Student: How does a binder grip a site where methionines and aromatic rings lie among lysine-rich loops? It has to cover greasy surface while satisfying the charges around it. The target is a TfoX N-terminal domain-containing protein.

Target sequence: MWDAKLKVYDELVAKCTRFKRKGKTVPYTSANGYMFSLLNKAGEIGIRFSKEVQEKYISEFNSGLYKSHNAIMKGYVLIPDEMLKNLNNVAKYLDESYDHVMSLEPK

Starting minibinder, 92 residues: SSPRERARRRAIRELKAEIIFFTGFIVEADRGAIREDEPELSEEEVEARIEGLARYIVRDLVEDLKKILGDERVEEEVLDEAIAELRRRIYQ

Here is the predicted structure of the unmutated complex.
């Protein structure tokens, strides 16, 4: 179960060339001092955007807010399982998320 | 010290840093959500809520770390240090 979810997340991240998956306990990606995607303990993938883009994508994906350890992750969008059937498409959103955090003040 | 013990110390140091980084980001997100949803809470009430969350997350991740390393001593070495570092970040 967990191994299958991690395999999907690793396959997603591997389609992107500018960052690698980190984390031995909770898998995530980070850049510029910000985390911008993760695989939570429930095996759900979340990707971070600006507030406006998050609101747009929640509607477009027919999805919702993303949680980790029961905390709402500001700016994150829950990636529905239906979208994970096409990892090449999701990778474009993950690349967009990277661009977003690289535009923020370094931490 | 032995090569095995040096490798263990490096792994503990690296994984502790991961736990602190990850927990810090979750706690920051939760602080923002609490402020939006419950604006009536005092600063002290918010800080107590996020400290509770930080302790919960750190304990959960230290359990993962113990399994990864196969070493019960990890909890004693990591938990208090991680919480102390997170408190410094929480109050900034």
């Amino acid at each position: 179960m967990w191994d299958a979810k991690l395999k999907v997340y690793d396959e997603l991240v591997a389609k992107c060339t500018r960052f690698k998956r980190k984390g031995k306990t909770v898998p995530y990606t980070s850049a510029n001092g910000y985390m911008f995607s993760l695989l939570n303990k429930a095996g759900e993938i979340g990707i971070r955007f600006s507030k406006e883009v998050q609101e747009k994508y929640i509607s477009e994906f027919n999805s919702g807010l993303y949680k980790s350890h029961n905390a709402i992750m500001k700016g994150y969008v829950l990636i529905p399982d239906e979208m994970l059937k096409n990892l090449n498409n999701v990778a474009k959103y993950l690349d967009e998320s990277y661009d977003h955090v690289m535009s923020l003040e370094p931490k | 010290s032995s090569p095995r013990e040096r490798a263990r110390r490096r792994a503990i140091r690296e994984l502790k840093a991961e736990i602190i980084f990850f927990t810090g980001f979750i706690v920051e997100a939760d602080r923002g959500a609490i402020r939006e949803d419950e604006p009536e809470l005092s600063e002290e009430e918010v800080e107590a809520r996020i400290e509770g969350l930080a302790r919960y997350i750190v304990r959960d991740l230290v359990e993962d770390l113990k399994k990864i390393l196969g070493d019960e001593r990890v909890e004693e070495e990591v938990l208090d240090e991680a919480i102390a570092e997170l408190r410094r970040r929480i109050y900034q």

Tutor: We can compare each mutant with the current lead, the best design so far. All structures and changes in binding here are predicted, not measured.

Student: Binder I68, in helix 2, rests against target K24 and T25. What does I68G do?

Tutor: The modelled interaction gets weaker. Glycine makes no steady contact, and binder D64 loses its packing against target T25. New polar contacts from binder E14 and E18 apparently cannot make up for that.

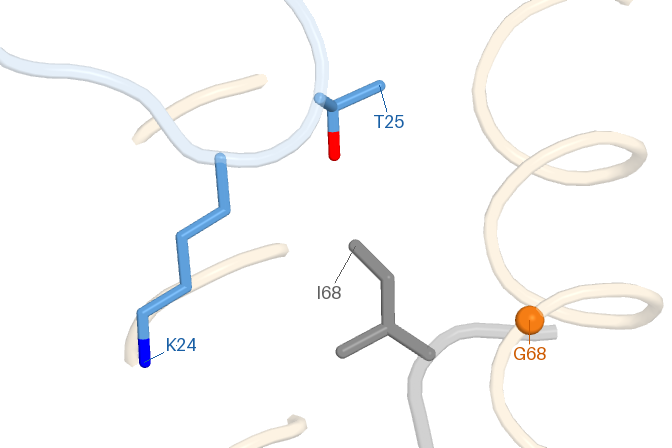
I68G beside target K24 and T25, with the old side chain gray, the new residue orange and the target's residues blue. Here and below, any dashes link polar atoms that lie close in one sampled model; the description keeps to bonds found in a majority of the models.

Student: In helix 1, E18 touches target G23 and hydrogen-bonds to the K24 backbone, while binder F25 lies on target M35. What about E18Q/F25Y?

Tutor: It is far inferior by the score, and no reliable pose emerges. Either the lost charge or the added hydroxyl could be responsible.

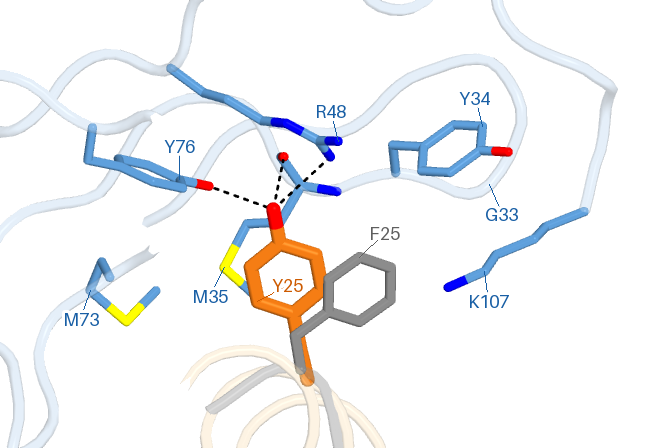
F25Y with target residues including Y34, M35 and M73.

Student: And E18L/L61D? Binder L61 only grazes target T25, V26, K41 and H69.

Tutor: The modelled interaction gets much weaker, leaving the binder's placement uncertain. Leucine cannot make glutamate's side-chain hydrogen bond, and aspartate may put a charge somewhere sheltered, but this mutant cannot separate the two.

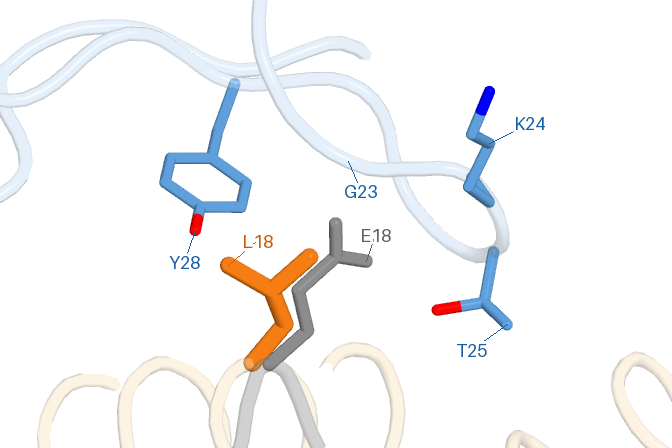
E18L laid onto the earlier design's pose, near target G23, K24, T25 and Y28.

Student: What happens with E18L alone, replacing that partner of the target K24 backbone?

Tutor: This too is far inferior by the score, with no trustworthy pose. The swap is damaging on its own, which suggests that glutamate anchors the binder to this loop.

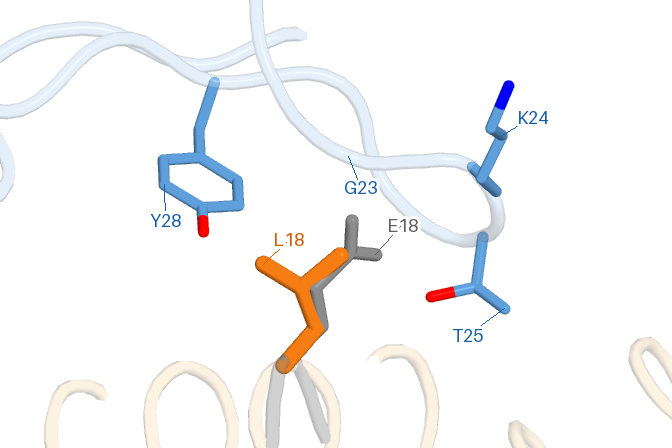
E18L overlaid on the earlier design's pose, with target G23, K24, T25 and Y28.

Student: Binder D37, further along helix 1, has no steady target contact. How does D37L fare?

Tutor: The modelled interaction gets much stronger, and this becomes the current lead. Binder L37 and A33 settle against target I72, while binder D30 and A29 hydrogen-bond to the backbone of target I72 and K74, respectively. A nonpolar side chain probably lets this stretch of helix close against the loop.

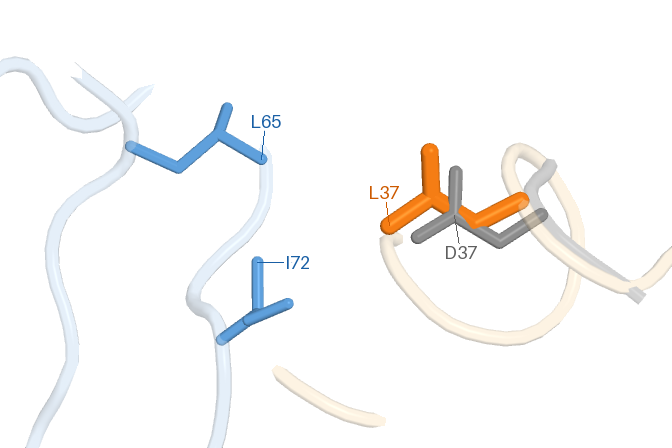
D37L near target L65 and I72, with the old binder laid onto the new pose.

Student: Binder D30 also touches target A71, and binder E36 forms salt bridges with target K51 and K74. What comes of D30A/E36D?

Tutor: It is superior by the score, so both swaps carry forward. A30 only brushes target A71 and I72, and D36 keeps just the K74 bridge. These thinner contacts do not explain the gain, and neither swap can be credited alone.

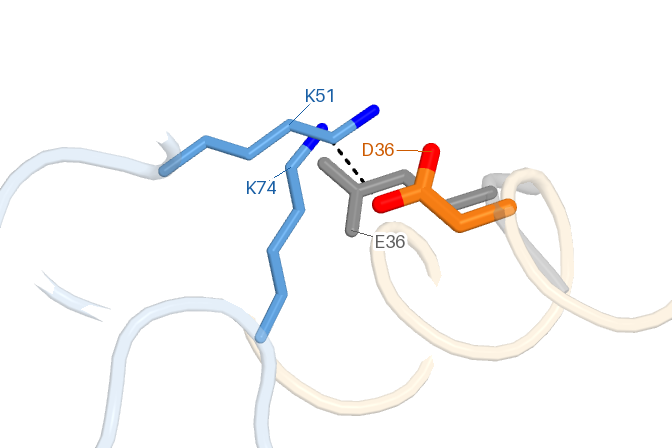
E36D beside target K51 and K74.

Student: Binder A29 sits on target M73, with a backbone hydrogen bond to K74. Suppose we take A29R?

Tutor: The modelled interaction is about unchanged, and the current lead stays. Arginine keeps the backbone bond and adds contacts with target R48, K74 and Y76, but repulsion from R48 may cancel their benefit.

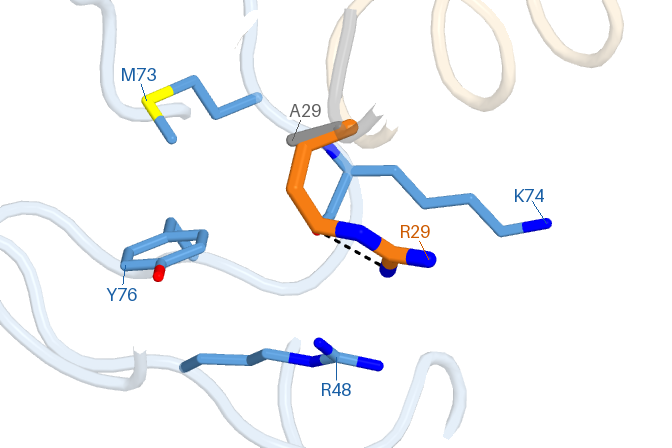
A29R among target R48, M73, K74 and Y76.

Student: And A29G, removing the methyl group that meets target M73?

Tutor: It is level by the score and is not kept. The M73 packing goes, the backbone bond survives, and binder E28 gains a salt bridge with target K107. Position 29 seems to contribute mainly through its backbone.

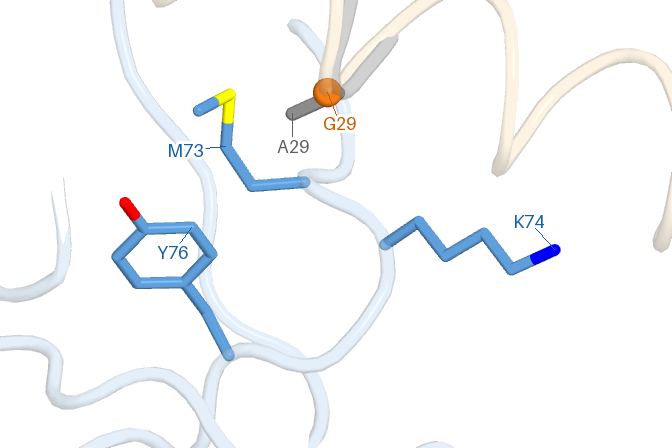
A29G beside target M73, K74 and Y76.

Student: Binder D36 pairs with target K74, and binder I57 leans on target H69. What about D36R/I57H?

Tutor: The modelled interaction becomes far weaker, without a dependable pose. Arginine would face lysines, and histidine would make a nonpolar contact more polar. Either could hurt.

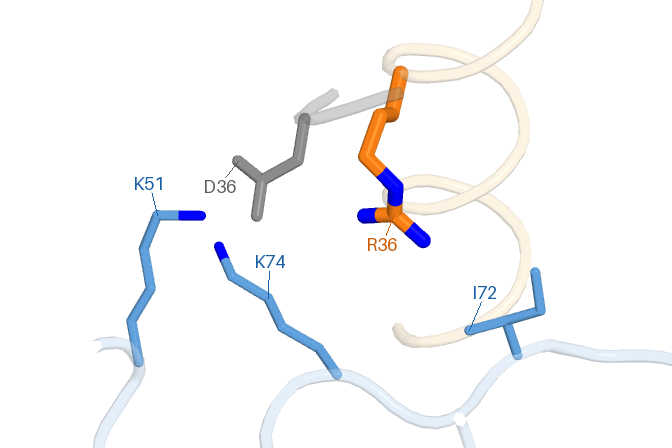
D36R near target K51, I72 and K74.

Student: Binder E18 still lies against target G23 and K24, bonded to the latter's backbone. How does E18N compare?

Tutor: By the score it is far inferior. N18 has no steady contact, and even the distant backbone bond from binder A29 to target K74 disappears. Together with E18L, this suggests a need for both reach and a good hydrogen-bond acceptor, perhaps a charged one.

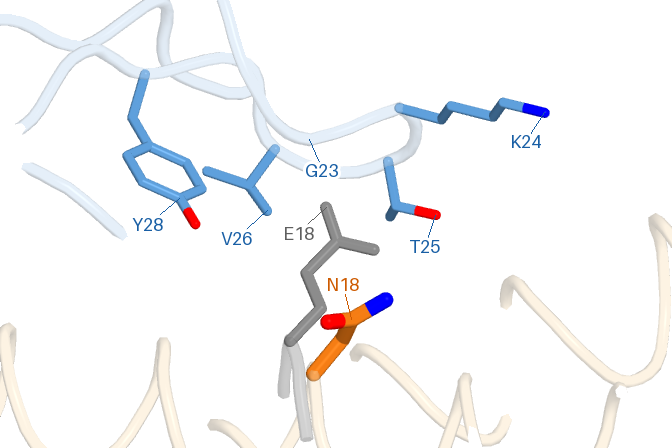
E18N near target G23, K24, T25, V26 and Y28.

Student: Binder A30 skims target A71 and I72, while binder D64 touches target T25 and bridges to K41. What does A30L/D64I do?

Tutor: It makes the modelled interaction much weaker, and the binder cannot be placed with confidence. Isoleucine cannot form the salt bridge and leucine may crowd the loop, though their shares are unknown.

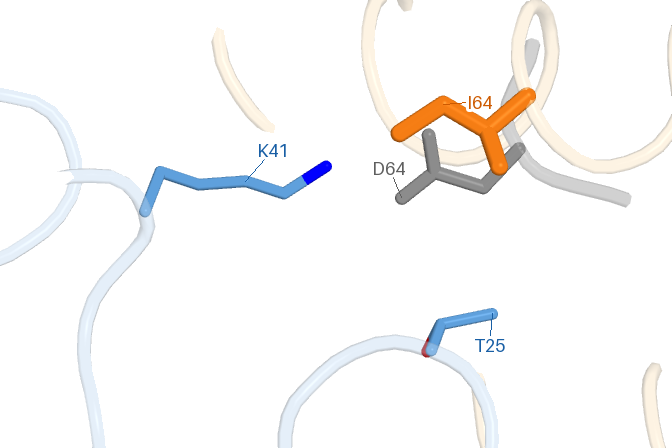
D64I laid onto the earlier design's pose, beside target T25 and K41.

Student: What if I57V shortens the binder side chain resting on target H69?

Tutor: The score is much the same, so I57 stays. Valine still reaches H69, suggesting that the extra carbon is dispensable.

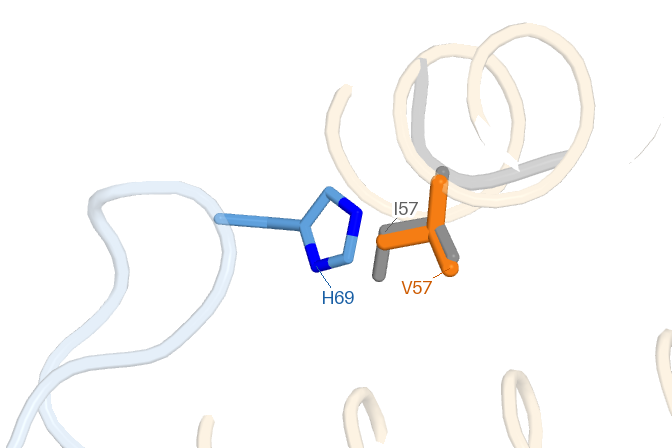
I57V beside target H69.

Student: Binder F25 now covers target S30, Y34 and M35, and binder A29 meets target M73 and K74. And F25A/A29K?

Tutor: That mutant is far inferior by the score and has no convincing pose. Losing the ring may leave a gap, and lysine may be repelled by target R48, although arginine is tolerated there. Neither swap is isolated.

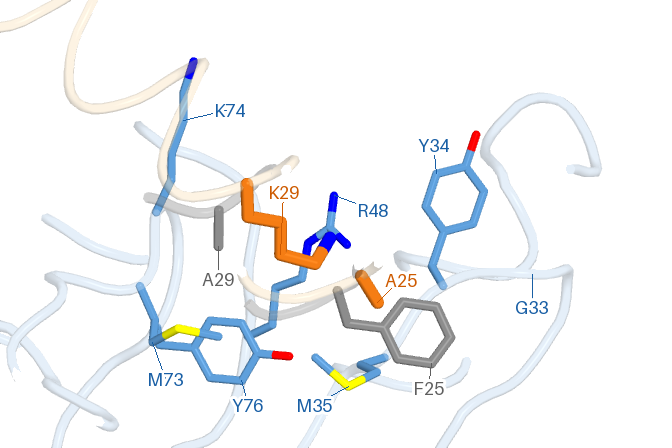
F25A/A29K with target residues including Y34, M35, R48, M73 and K74.

Student: Binder D60 makes a salt bridge with target K41 and a hydrogen bond to H69. How about D60W?

Tutor: The modelled interaction weakens. Tryptophan lies against both residues but makes neither polar bond, and the added packing appears to be a poor exchange.

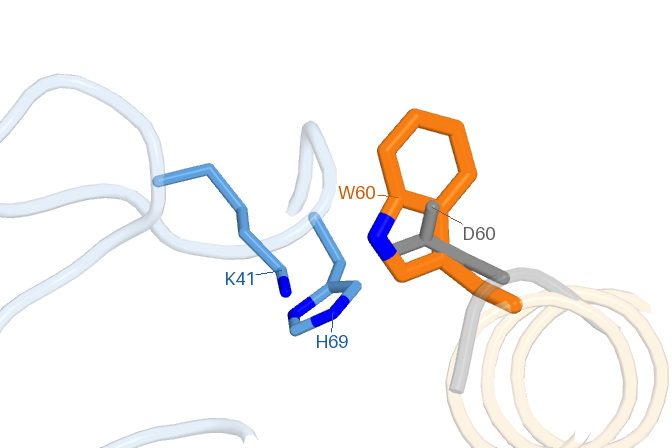
D60W beside target K41 and H69.

Student: Binder A17 has no lasting contact with the target. What follows from A17E?

Tutor: Essentially a tie by the score, and the current lead stands. Binder E18 and E28 gain polar contacts, but E17 itself finds no partner, probably because it lies outside the interface.

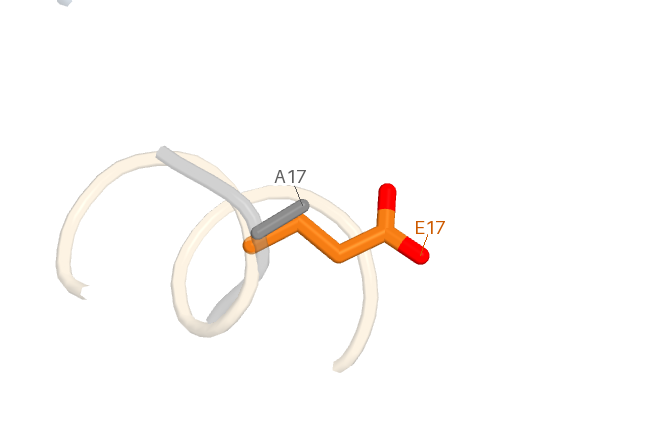
A17E, with no target residue close enough to be drawn.

Student: Binder I26 touches target M73. What about I26F/D60W, which also replaces the acid facing target K41 and H69?

Tutor: Here the modelled interaction gets much weaker. F26 spreads over target S68, H69, A71 and M73, while W60 again lacks the polar bonds. The drop is larger than for D60W alone, so the ring probably adds a cost, perhaps through crowding.

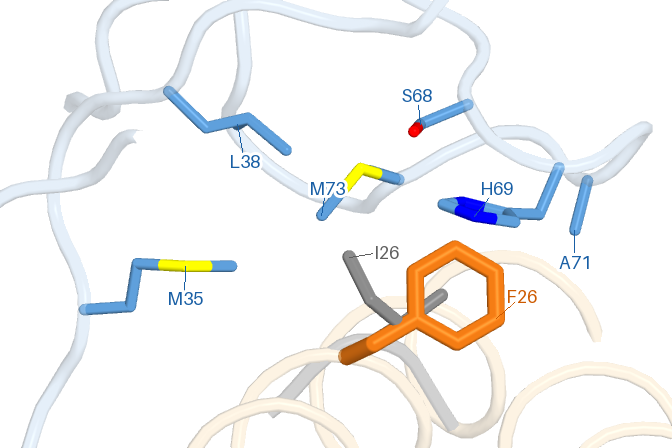
I26F among target M35, L38, S68, H69, A71 and M73.

Student: Binder F22 nestles against target V26, Y28, M35 and L38. What does F22V give?

Tutor: A mutant that is superior by the score and becomes the current lead. Valine keeps those partners except L38. Binder F21 gains target Y28 and S30, and binder E18 hydrogen-bonds to target T25, though some packing is lost, including binder L37 on target I72. The smaller residue may let the helix seat more comfortably.

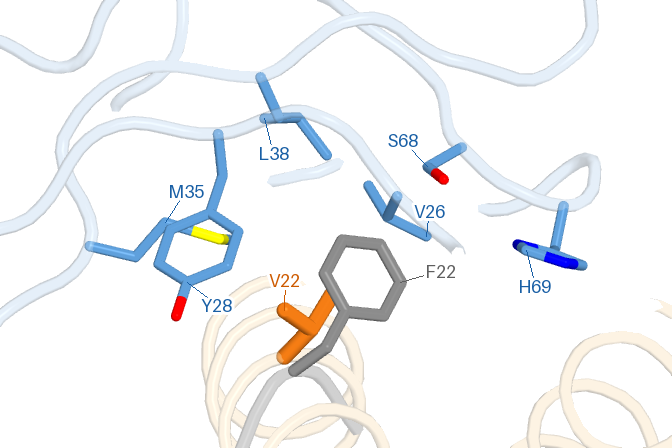
F22V among target V26, Y28, M35, L38, S68 and H69.

Student: Binder A7 makes no steady contact, and F25 now meets target G33, Y34, M35 and K107. How does A7R/F25A do?

Tutor: The modelled interaction holds about steady, and the pair is not adopted. R7 finds no partner, and A25 retains only target M35. With V22 present the ring seems dispensable, unless A7R masks a loss.

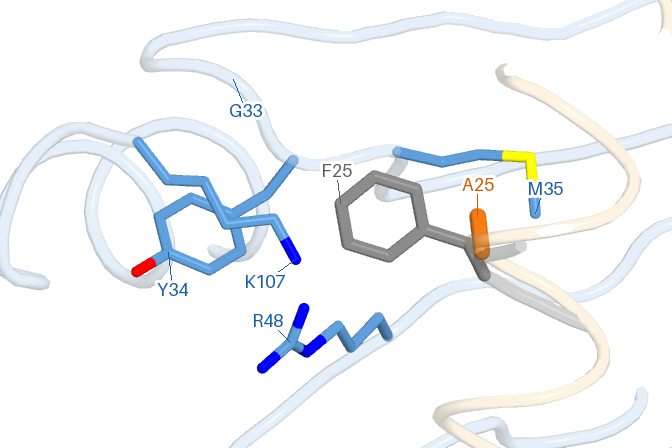
F25A near target G33, Y34, M35, R48 and K107.

Student: And F25A/L65G, removing the same ring along with a binder leucine that just grazes target T25?

Tutor: The modelled interaction gets stronger, and both swaps are kept. A25 touches target M35, G65 remains marginal, and binder L37 regains target I72, while binder L15 and V22 lose target K24 and M35, respectively. The contrast with A7R/F25A hints that L65G helps the helices settle, but no mutant isolates it.

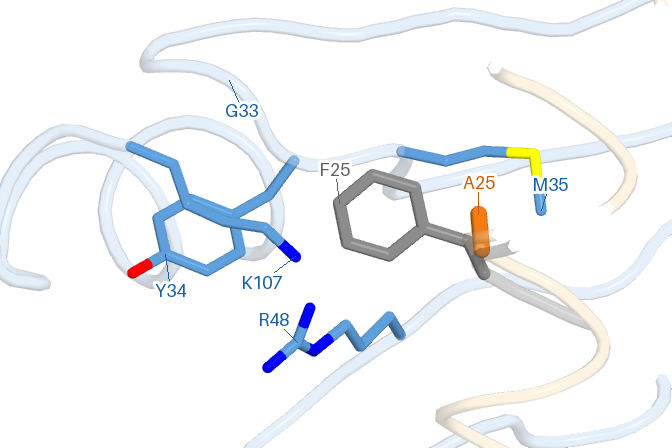
F25A with target G33, Y34, M35, R48 and K107.

Student: Which design ranks highest overall?

Tutor: The one carrying F22V/F25A/D30A/E36D/D37L/L65G. It is far superior to the start by the score, and its interface is predicted with confidence.

Its sequence: SSPRERARRRAIRELKAEIIFVTGAIVEAARGAIRDLEPELSEEEVEARIEGLARYIVRDLVEDGKKILGDERVEEEVLDEAIAELRRRIYQ

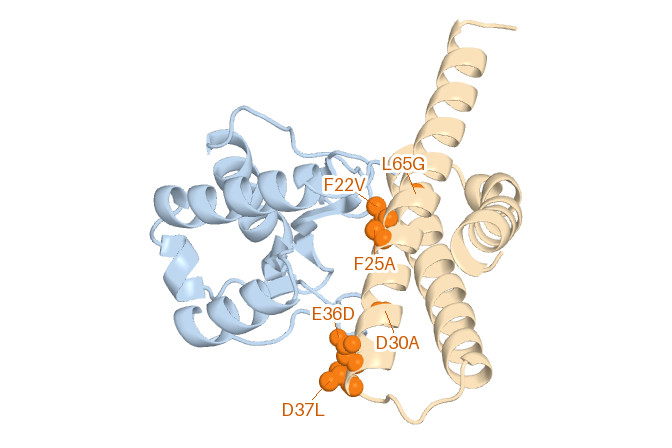
The whole final complex, with the target pale blue, the binder pale orange and side chains that differ from the start as orange spheres.

Student: So what does this target want from a binder?

Tutor: The predictions favor a nonpolar centre bordered by acids. On helix 1, F21, V22, A25 and I26 cover the patch around target Y28, M35 and M73, with valine preferred to phenylalanine at 22. Binder position 29 offers its backbone to target K74, and leucine at 37, facing target I72, gives the largest predicted gain from a single swap. On helix 2, Y56 and I57 meet target H69, and binder I68 covers target K24 and T25.

Among the binder's acids, the predictions most clearly favor glutamate at 18, for the target loop around K24, and aspartate at 60, for target K41 and H69. Binder D36 and D64 also pair with target lysines, though the case for them rests on double swaps. The predictions argue against shortening E18 or making it nonpolar, stripping the side chain from 68, and trading the polar bonds at 60 for bulk, especially alongside a ring at 26.